Student: The target is sporulation protein YqfC from Candidatus Arthromitus: MGKFIDDIKDVMVNKLDIPREIVKNSYKVIIDGDEFITIENHKGILKFQSDEIILRVDGGNFIIKGSKFVIVYISGKTIKLMGNIRGVNYDQL

The starting antibody Fv is: VH: QVQLVESGGGLIQPGGSLRLSCAVSGFTISDTLMTWVRQAPGKGLEWVSVILEGGFTNYADSVVGRFTISRDNSKNTLYLQMNSLRAEDTAVYYCASGNPEGEGRLYFAYWGQGTLVTVSS VL: DIQMTQSPSTLSASVGDRVTITCRASQSFKYLLAWYQQKPGKAPKLLIYDASKLQSGVPSRFSGSGSGTEFTLTISSLQPDDFATYYCQQLGAGQKWTFGQGTKVDIK

In silico complex, binder last:
């Protein structure tokens, strides 16, 4: 007669393997207070004005509204902005 | 040793077009911002246009819609295409860059000696 | 857009003098300000970036200060090589750079 319950449950609970490709395709947004915003893995700048920035991201557009926007770092697919941030929106396409 | 050399200036009539070139040696132009700054005779400095290392471009209001900044990474050369030229575009045009290896990437660390554009009827 | 106003437009000074040049911005962009030196027939040379940081190879007699809308360039003891025109520059909203009109430092 098998009494196997604890061994099977331990194996099932201890092994959750999430593919890294799902996490690696996400863009990442970092907001430092209300002054700095960094976007990693964006797919291009669609609009850049002193009060509105629109970035292409995986699955849609990321929209940043505010005032006095300036790019303080840009390299690869990462952009860091300074300005007064009033709101951010994601428009899924 | 960093060097920026402008060329393509000259005399042109209003409404004409010119393309300025800036040949860069000592660094890869896509590694930092590249910019054009002009100075009318006896006047101050005026920023004209920028291209950032990610390819984002921007222009002064006085030239937007008439001038186009671009670069050719295979030739390590910056360009300014100037269309619909006006008398007020008469200036020495400088090519400049950020610091490709250090701090102050948003400022104009290296400069060429300029090329003169004269727009006269 | 940002407007930058330098004062004075011209000054006369002697070797050894302390010289102060002021730059005022119409809007505040914190420390996004630089100072350049230009001699006749030459390209500008970057002196100070981020309002107060000394560019490599620039003599320590040059210093920058200020924040917000008012900035200063100071030459602590003027040397013969320092007779030139000085420009401030600010990076402002919408990724646009604006120069001040310049300050000429002449020999007295």
């Amino acid at each position: 007669m098998g009494k196997f319950i604890d061994d099977i449950k331990d194996v099932m609970v201890n092994k959750l393997d999430i593919p890294r490709e799902i996490v690696k395709n996400s863009y990442k947004v970092i907001i430092d207070g209300d002054e700095f915003i960094t976007i990693e893995n964006h797919k291009g700048i669609l609009k850049f004005q002193s009060d509105e920035i629109i970035l292409r991201v995986d699955g849609g557009n990321f929209i940043i509204k505010g005032s006095k926007f300036v790019i303080v770092y840009i390299s690869g697919k990462t952009i860091k902005l300074m300005g007064n941030i009033r709101g951010v929106n994601y428009d899924q396409l | 040793q960093v060097q920026l050399v402008e060329s393509g200036g000259g005399l042109i009539q209003p409404g004409g077009s010119l393309r300025l070139s800036c040949a860069v040696s000592g660094f890869t132009i896509s590694d930092t911002l590249m910019t054009w700054v002009r100075q009318a005779p006896g006047k101050g400095l005026e920023w004209v246009s920028v291209i950032l290392e990610g390819g984002f471009t921007n222009y002064a209001d006085s030239v937007v819609g008439r001038f186009t900044i671009s670069r050719d990474n295979s030739k390590n050369t910056l360009y300014l295409q100037m269309n619909s030229l006006r008398a007020e575009d008469t200036a020495v045009y400088y090519c400049a860059s950020g610091n490709p290896e250090g701090e102050g990437r948003l400022y104009f660390a290296y400069w060429g000696q300029g090329t003169l554009v004269t727009v006269s009827s | 857009d940002i407007q930058m106003t330098q004062s004075p437009s011209t000054l006369s000074a002697s070797v050894g003098d302390r010289v102060t040049i002021t730059c005022r911005a119409s809007q505040s962009f914190k420390y996004l300000l630089a100072w350049y030196q230009q001699k006749p027939g030459k390209a500008p040379k970057l002196l100070i970036y981020d309002a107060s940081k000394l560019q490599s190879g620039v003599p320590s007699r040059f210093s920058g200060s200020g924040s917000g809308t008012e900035f200063t360039l100071t030459i602590s003891s003027l040397q013969p090589d320092d007779f030139a025109t000085y420009y401030c520059q600010q990076l402002g909203a919408g990724q646009k750079w604006t120069f001040g009109q310049g300050t000429k430092v002449d020999i007295k």

Tutor: Every structure and binding effect here is predicted by computation rather than measured.

Student: Numbering each chain sequentially, what is your verdict on phenylalanine in place of VH Leu52, serine for VH Glu53, tyrosine for VL Phe29 and threonine for VL Ala51?

Tutor: Leu52 packs against target Ile74, Glu53 grazes Ile74 and Ser75, Phe29 meets Lys68 and Val70, and Ala51 has no steady contact. Very unfavourable: predicted binding plummets. No reliable pose emerges, leaving the cause unclear.

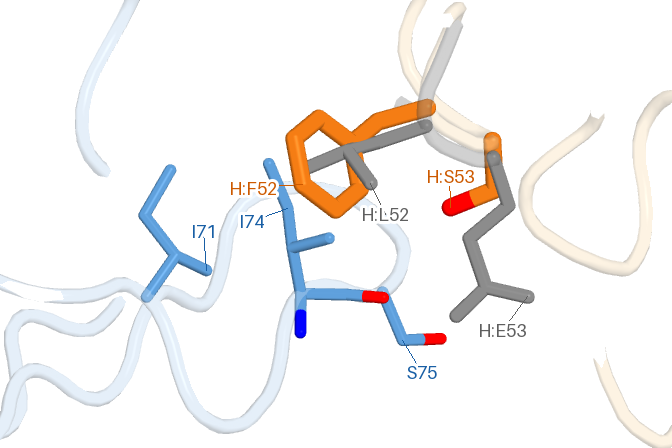
VH Leu52Phe and Glu53Ser near target Ile74 and Ser75, with old side chains gray, new ones orange and the target blue. The close-ups each come from a single predicted structure, whose polar contacts are dashed; the text counts only contacts that most of the models share.

Student: I need to at least match the parent sequence. Does methionine in place of VH Leu52, with serine for VL Ala93, clear that bar?

Tutor: They rest on target Ile74 and Lys68 respectively. No, the prediction falls far short. The antibody sits differently, with Met52 on target Ile45 and Ser93 unengaged; either mutation could be responsible.

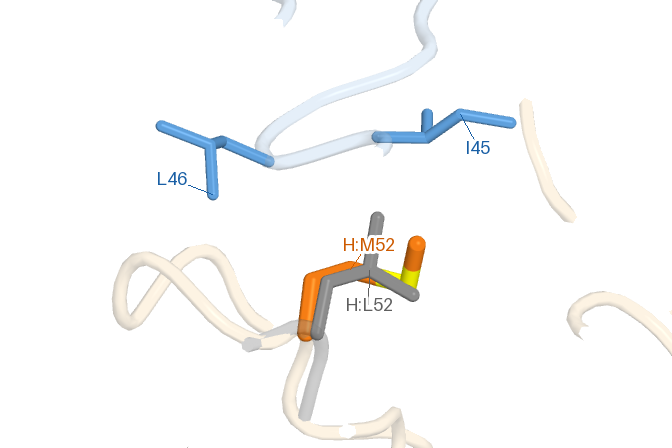
VH Leu52Met near target Ile45 and Leu46.

Student: Does phenylalanine in place of VL Leu91, with serine for VL Gly94, gain or lose affinity?

Tutor: Leu91 covers target Val70, and Gly94 hydrogen-bonds to Phe69, backbone to backbone. Predicted affinity drops steeply, with no dependable pose. Added bulk may disrupt that close backbone pairing.

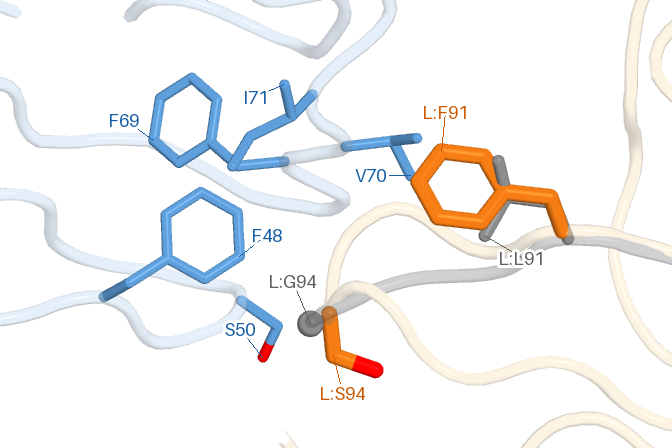
VL Leu91Phe and Gly94Ser near target Phe69 and Val70.

Student: Does valine in place of VH Thr32, with glutamate for VL Phe29, improve complementarity?

Tutor: Thr32 has no steady partner; Phe29 lies against target Lys68 and Val70. Yes, predicted binding improves, and this variant becomes the parent sequence. Neither new residue holds a contact, though VH Glu53 now packs on target Ser75. Phe29 seems dispensable, but the contacts leave the gain largely unexplained.

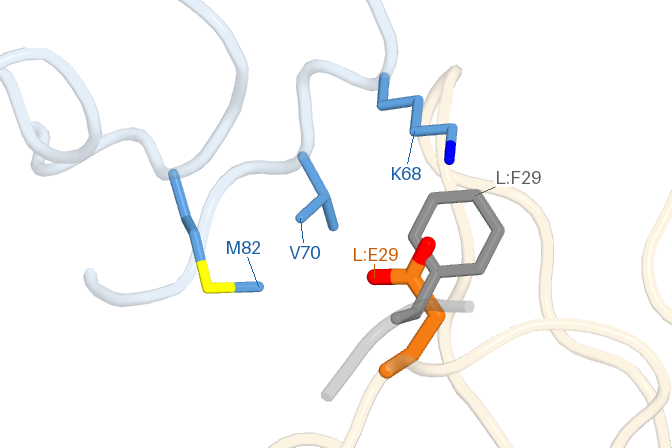
VL Phe29Glu near target Lys68 and Val70.

Student: How would you judge aspartate in place of VH Leu52, with VL tyrosine for Leu91, arginine for Gly92 and alanine for Gly94?

Tutor: Leu52 contacts target Ile74, Leu91 and, faintly, Gly92 touch Val70, and Gly94 pairs with Phe69. Strongly unfavourable in the prediction, with no settled pose. Burying charges against hydrophobic side chains is probably costly.

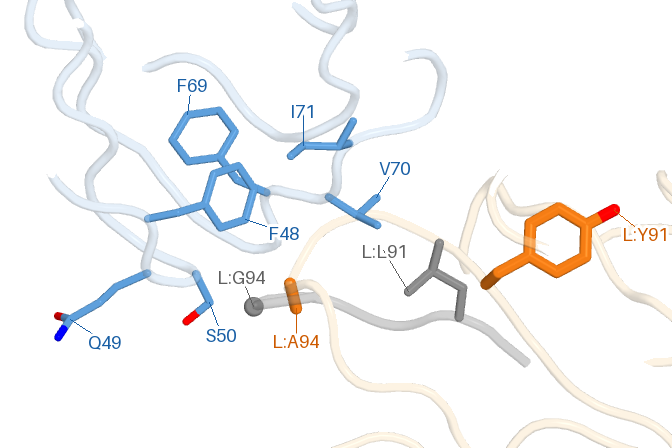
VL Gly94Ala and Leu91Tyr near target Phe69 and Val70.

Student: Is alanine in place of VH Leu106, with glycine for VL Ala93, at least as good as the parent sequence?

Tutor: Leu106 lies across target Ile71 and Val72, and Ala93 against Lys68. No, it is predicted to be far worse and finds no clear pose. Both mutations remove carbon that likely provides useful packing.

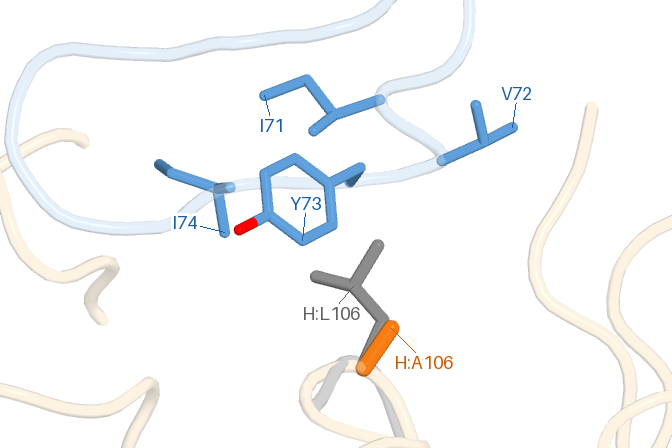
VH Leu106Ala near target Ile71 and Val72.

Student: What happens to affinity with VL isoleucine in place of both Tyr31 and Leu91, tyrosine for Ala93 and tryptophan for Gly94?

Tutor: In order, these brush target Met82, pack on Val70, touch Lys68 and bond to Phe69. Computed affinity falls sharply, and placement is uncertain. Two large rings may overcrowd this tight stretch of CDR-L3.

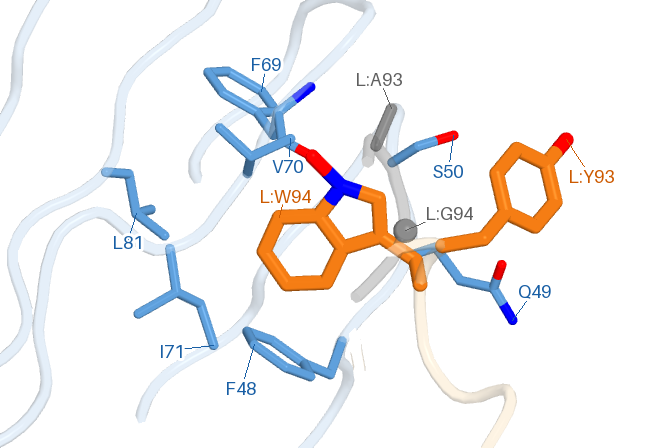
VL Gly94Trp and Ala93Tyr near target Phe48, Phe69 and Val70.

Student: Is the fit better with tyrosine in place of VH Arg105 and arginine for VL Gly94?

Tutor: In the parent sequence, Arg105 hydrogen-bonds to target Ile74's backbone and leans on Ser75; Gly94 pairs with Phe69. No, modelled binding worsens greatly, without a credible pose. Backbone bonds at both ends of the site may be disturbed.

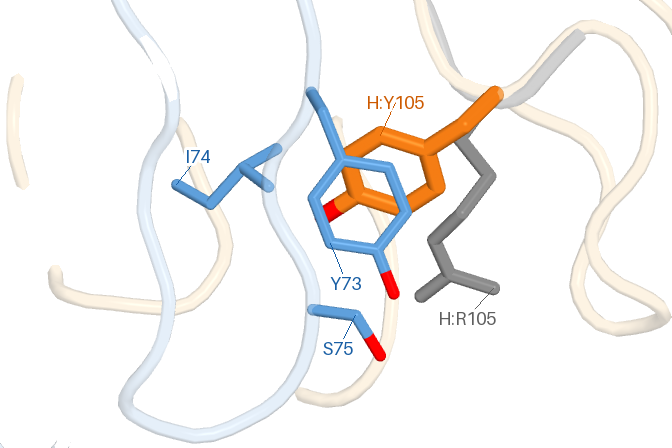
VH Arg105Tyr near target Ile74 and Ser75.

Student: Your verdict on VH leucine in place of Phe56 and methionine for Arg105, with VL isoleucine for Leu91 and serine for Gly94?

Tutor: Phe56 packs against target Ile45 and Phe48; the others hold Ile74 and Ser75, Val70, and Phe69 respectively. Very unfavourable: expected binding collapses and the pose is unresolved. Losing the ring's broad hydrophobic face may contribute.

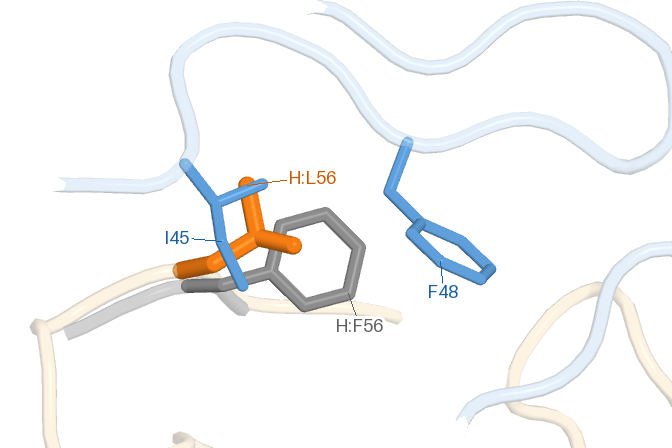
VH Phe56Leu near target Ile45 and Phe48.

Student: Does asparagine in place of both VH Glu53 and VL Gln95 meet the bar?

Tutor: Glu53 touches target Ser75 and bonds to Gly76's backbone. Gln95 packs on Phe48 and Ile71 and bonds to Ile71's backbone. No, the prediction misses badly, giving no trustworthy pose. Asparagine, one carbon shorter, may not reach those partners.

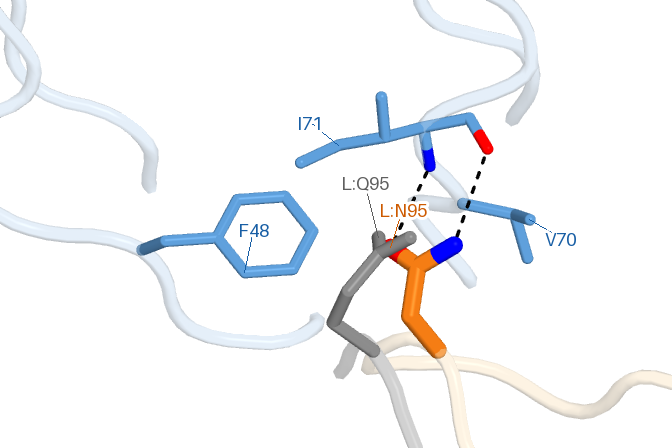
VL Gln95Asn near target Phe48 and Ile71.

Student: Is affinity gained or lost with lysine in place of VH Arg105, plus VL phenylalanine for Leu91, leucine for Ala93 and valine for Gly94?

Tutor: Their target partners are Ile74 and Ser75, Val70, Lys68, and Phe69 respectively. Much predicted affinity is lost, along with any definite pose. Lysine preserves the charge, but three enlarged CDR-L3 residues probably fit poorly.

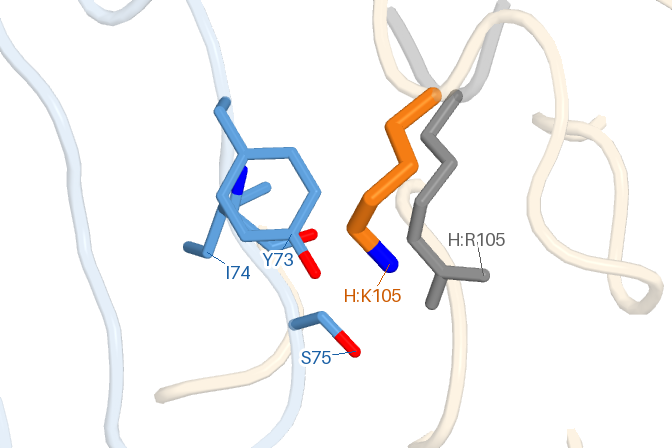
VH Arg105Lys near target Ile74 and Ser75.

Student: Does complementarity improve with tyrosine in place of VH Glu53, plus VL arginine for Glu29, isoleucine for Leu91 and tyrosine for Gly92?

Tutor: Glu53 engages target Ser75 and Gly76, Glu29 nothing steadily, and Leu91 and, marginally, Gly92 meet Val70. No, computed binding is much weaker. With no firm pose, I cannot single out a cause.

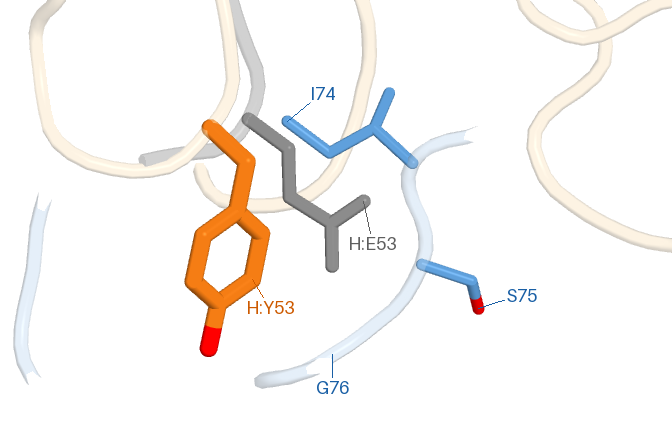
VH Glu53Tyr near target Ser75 and Gly76.

Student: How do you rate threonine in place of VH Glu53, with serine for VL Ala93?

Tutor: Glu53 reaches target Ser75 and Gly76, and Ala93 meets Lys68. Unfavourable; predicted binding goes down. Ser93 still touches Lys68, but Thr53 bonds to Ser75's backbone instead of Gly76's, and VH Arg105 loses its bond to Ile74. That rearrangement may explain the decline.

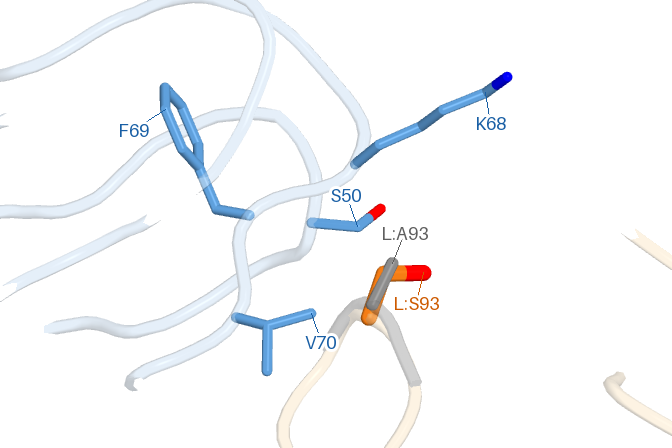
VL Ala93Ser near target Lys68 and Phe69.

Student: Can the parent sequence be matched by VH arginine in place of Leu52 and serine for Arg105, with VL valine for Leu32 and leucine for Gly94?

Tutor: Leu52 and Arg105 contact target Ile74, Leu32 covers Val70 and Val72, and Gly94 bonds to Phe69. No, it is predicted to trail far behind, lacking a convincing pose. Lost hydrophobic packing and a crowded position 94 are both plausible causes.

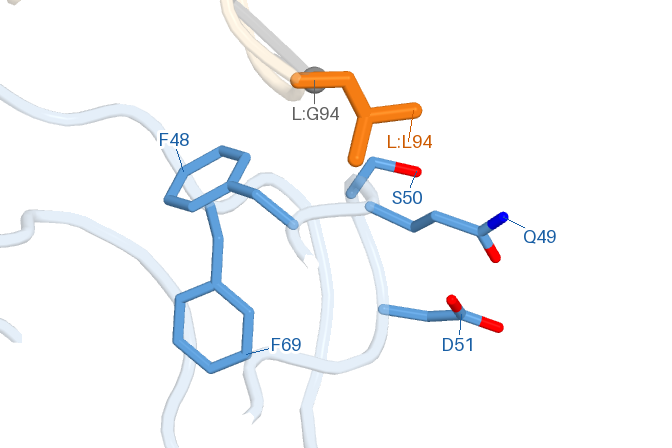
VL Gly94Leu near target Phe48 and Phe69.

Student: Which way does affinity move with VH glutamate in place of Leu52 and asparagine for Phe56, plus VL tryptophan for Tyr31 and glutamine for Leu91?

Tutor: Leu52 meets target Ile74, Phe56 meets Ile45 and Phe48, Tyr31 skims Met82, and Leu91 covers Val70. Modelled affinity falls heavily, and no pose stands out. Three hydrophobic contact residues turn polar, which likely suits this greasy surface poorly.

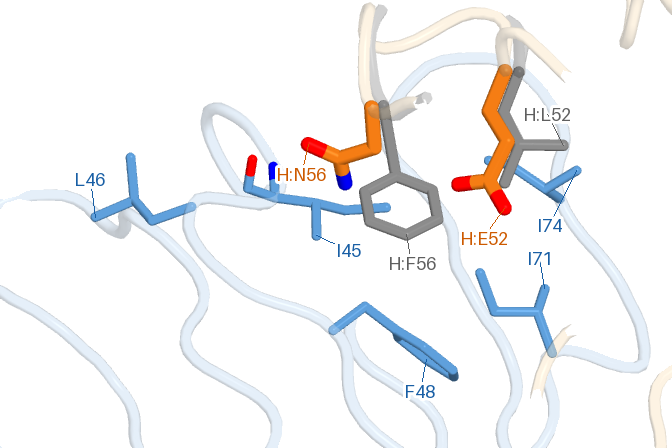
VH Phe56Asn and Leu52Glu near target Ile45, Phe48 and Ile74.

Student: Does the interface fit better with methionine in place of VH Leu106, plus VL isoleucine for Leu32, asparagine for Ala93 and threonine for Gly94?

Tutor: Leu106 packs on target Ile71 and Val72, Leu32 on Val70 and Val72, and Ala93 on Lys68; Gly94 pairs with Phe69. No, predicted binding is far worse. The pose shifts: Met106 moves to target Ile45, Phe48 and Ile74, Ile32 to Ile71, and Asn93 to Val70. Thr94 loses the backbone bond, and VH Leu52 and Glu53 lose their contacts. The new packing apparently cannot compensate.

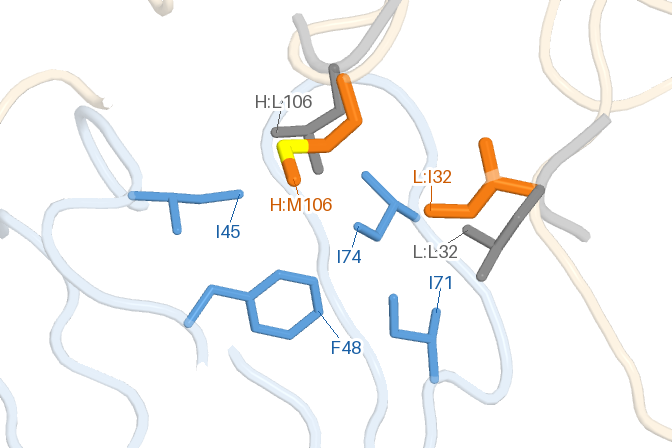
VH Leu106Met and VL Leu32Ile near target Phe48, Ile71 and Ile74.

Student: What verdict for VH methionine in place of Leu52 and leucine for Gly102, with VL asparagine for both Lys30 and Tyr31?

Tutor: Leu52 rests on target Ile74 and Tyr31 grazes Met82; Gly102 and Lys30 have no steady contact here. Favourable; predicted binding goes up, and these mutations are kept. Met52 spans target Ile71 and Ile74, Asn30 brushes Val70 and Met82, and Leu102 and Asn31 stay unengaged. VH Phe56 gains Ile71, and VL Ser28 gains a backbone hydrogen bond with Lys68, while VH Glu53 and Arg105 lose their hydrogen bonds. Fuller burial of Ile71 may help, but methionine cannot take sole credit: it also appeared in the much poorer variant with VL Ser93.

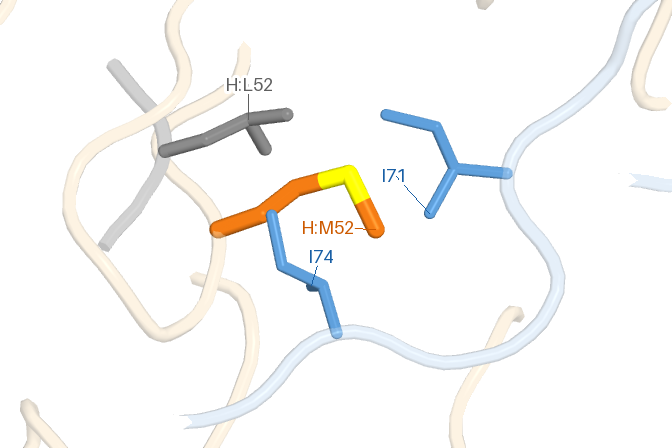
VH Leu52Met near target Ile71 and Ile74.

Student: Which design is best overall?

Tutor: That last variant, predicted to bind far better than the start. It carries VH Val32, Met52 and Leu102, and VL Glu29, Asn30 and Asn31: VH: QVQLVESGGGLIQPGGSLRLSCAVSGFTISDVLMTWVRQAPGKGLEWVSVIMEGGFTNYADSVVGRFTISRDNSKNTLYLQMNSLRAEDTAVYYCASGNPELEGRLYFAYWGQGTLVTVSS VL: DIQMTQSPSTLSASVGDRVTITCRASQSENNLLAWYQQKPGKAPKLLIYDASKLQSGVPSRFSGSGSGTEFTLTISSLQPDDFATYYCQQLGAGQKWTFGQGTKVDIK

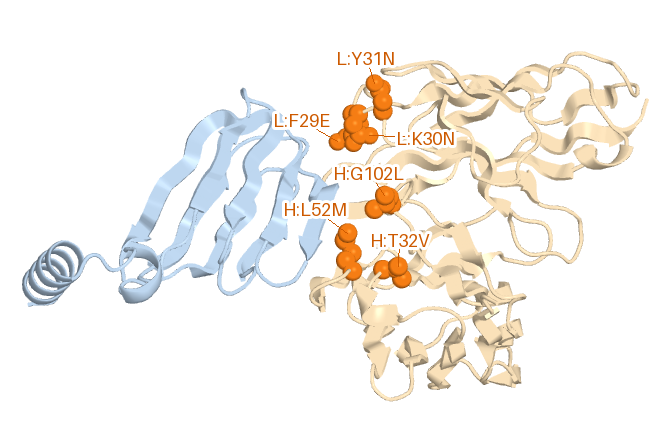
The final complex, target pale blue and antibody pale orange, with mutated side chains as orange spheres.

Student: So what does this target want?

Tutor: The predictions favor hydrophobic cover for its exposed strands: methionine or leucine at VH 52 against target Ile74, an aromatic ring at VH 56 against Ile45, Phe48 and Ile71, and leucines at VH 106, VL 91 and VL 32 against Val72, Val70 and Met82. In CDR-L3, they favor small Ala93 beside target Lys68, Gly94 pairing with Phe69's backbone, and Gln95 reaching Ile71's. CDR-L1 positions 29 to 31 accept polar residues.

Avoid charges at VH 52, shortened contact side chains and a bulkier CDR-L3. Every variant replacing VL Leu91 or Gly94 is predicted to be far worse, though always alongside other mutations, so each position's role remains an inference.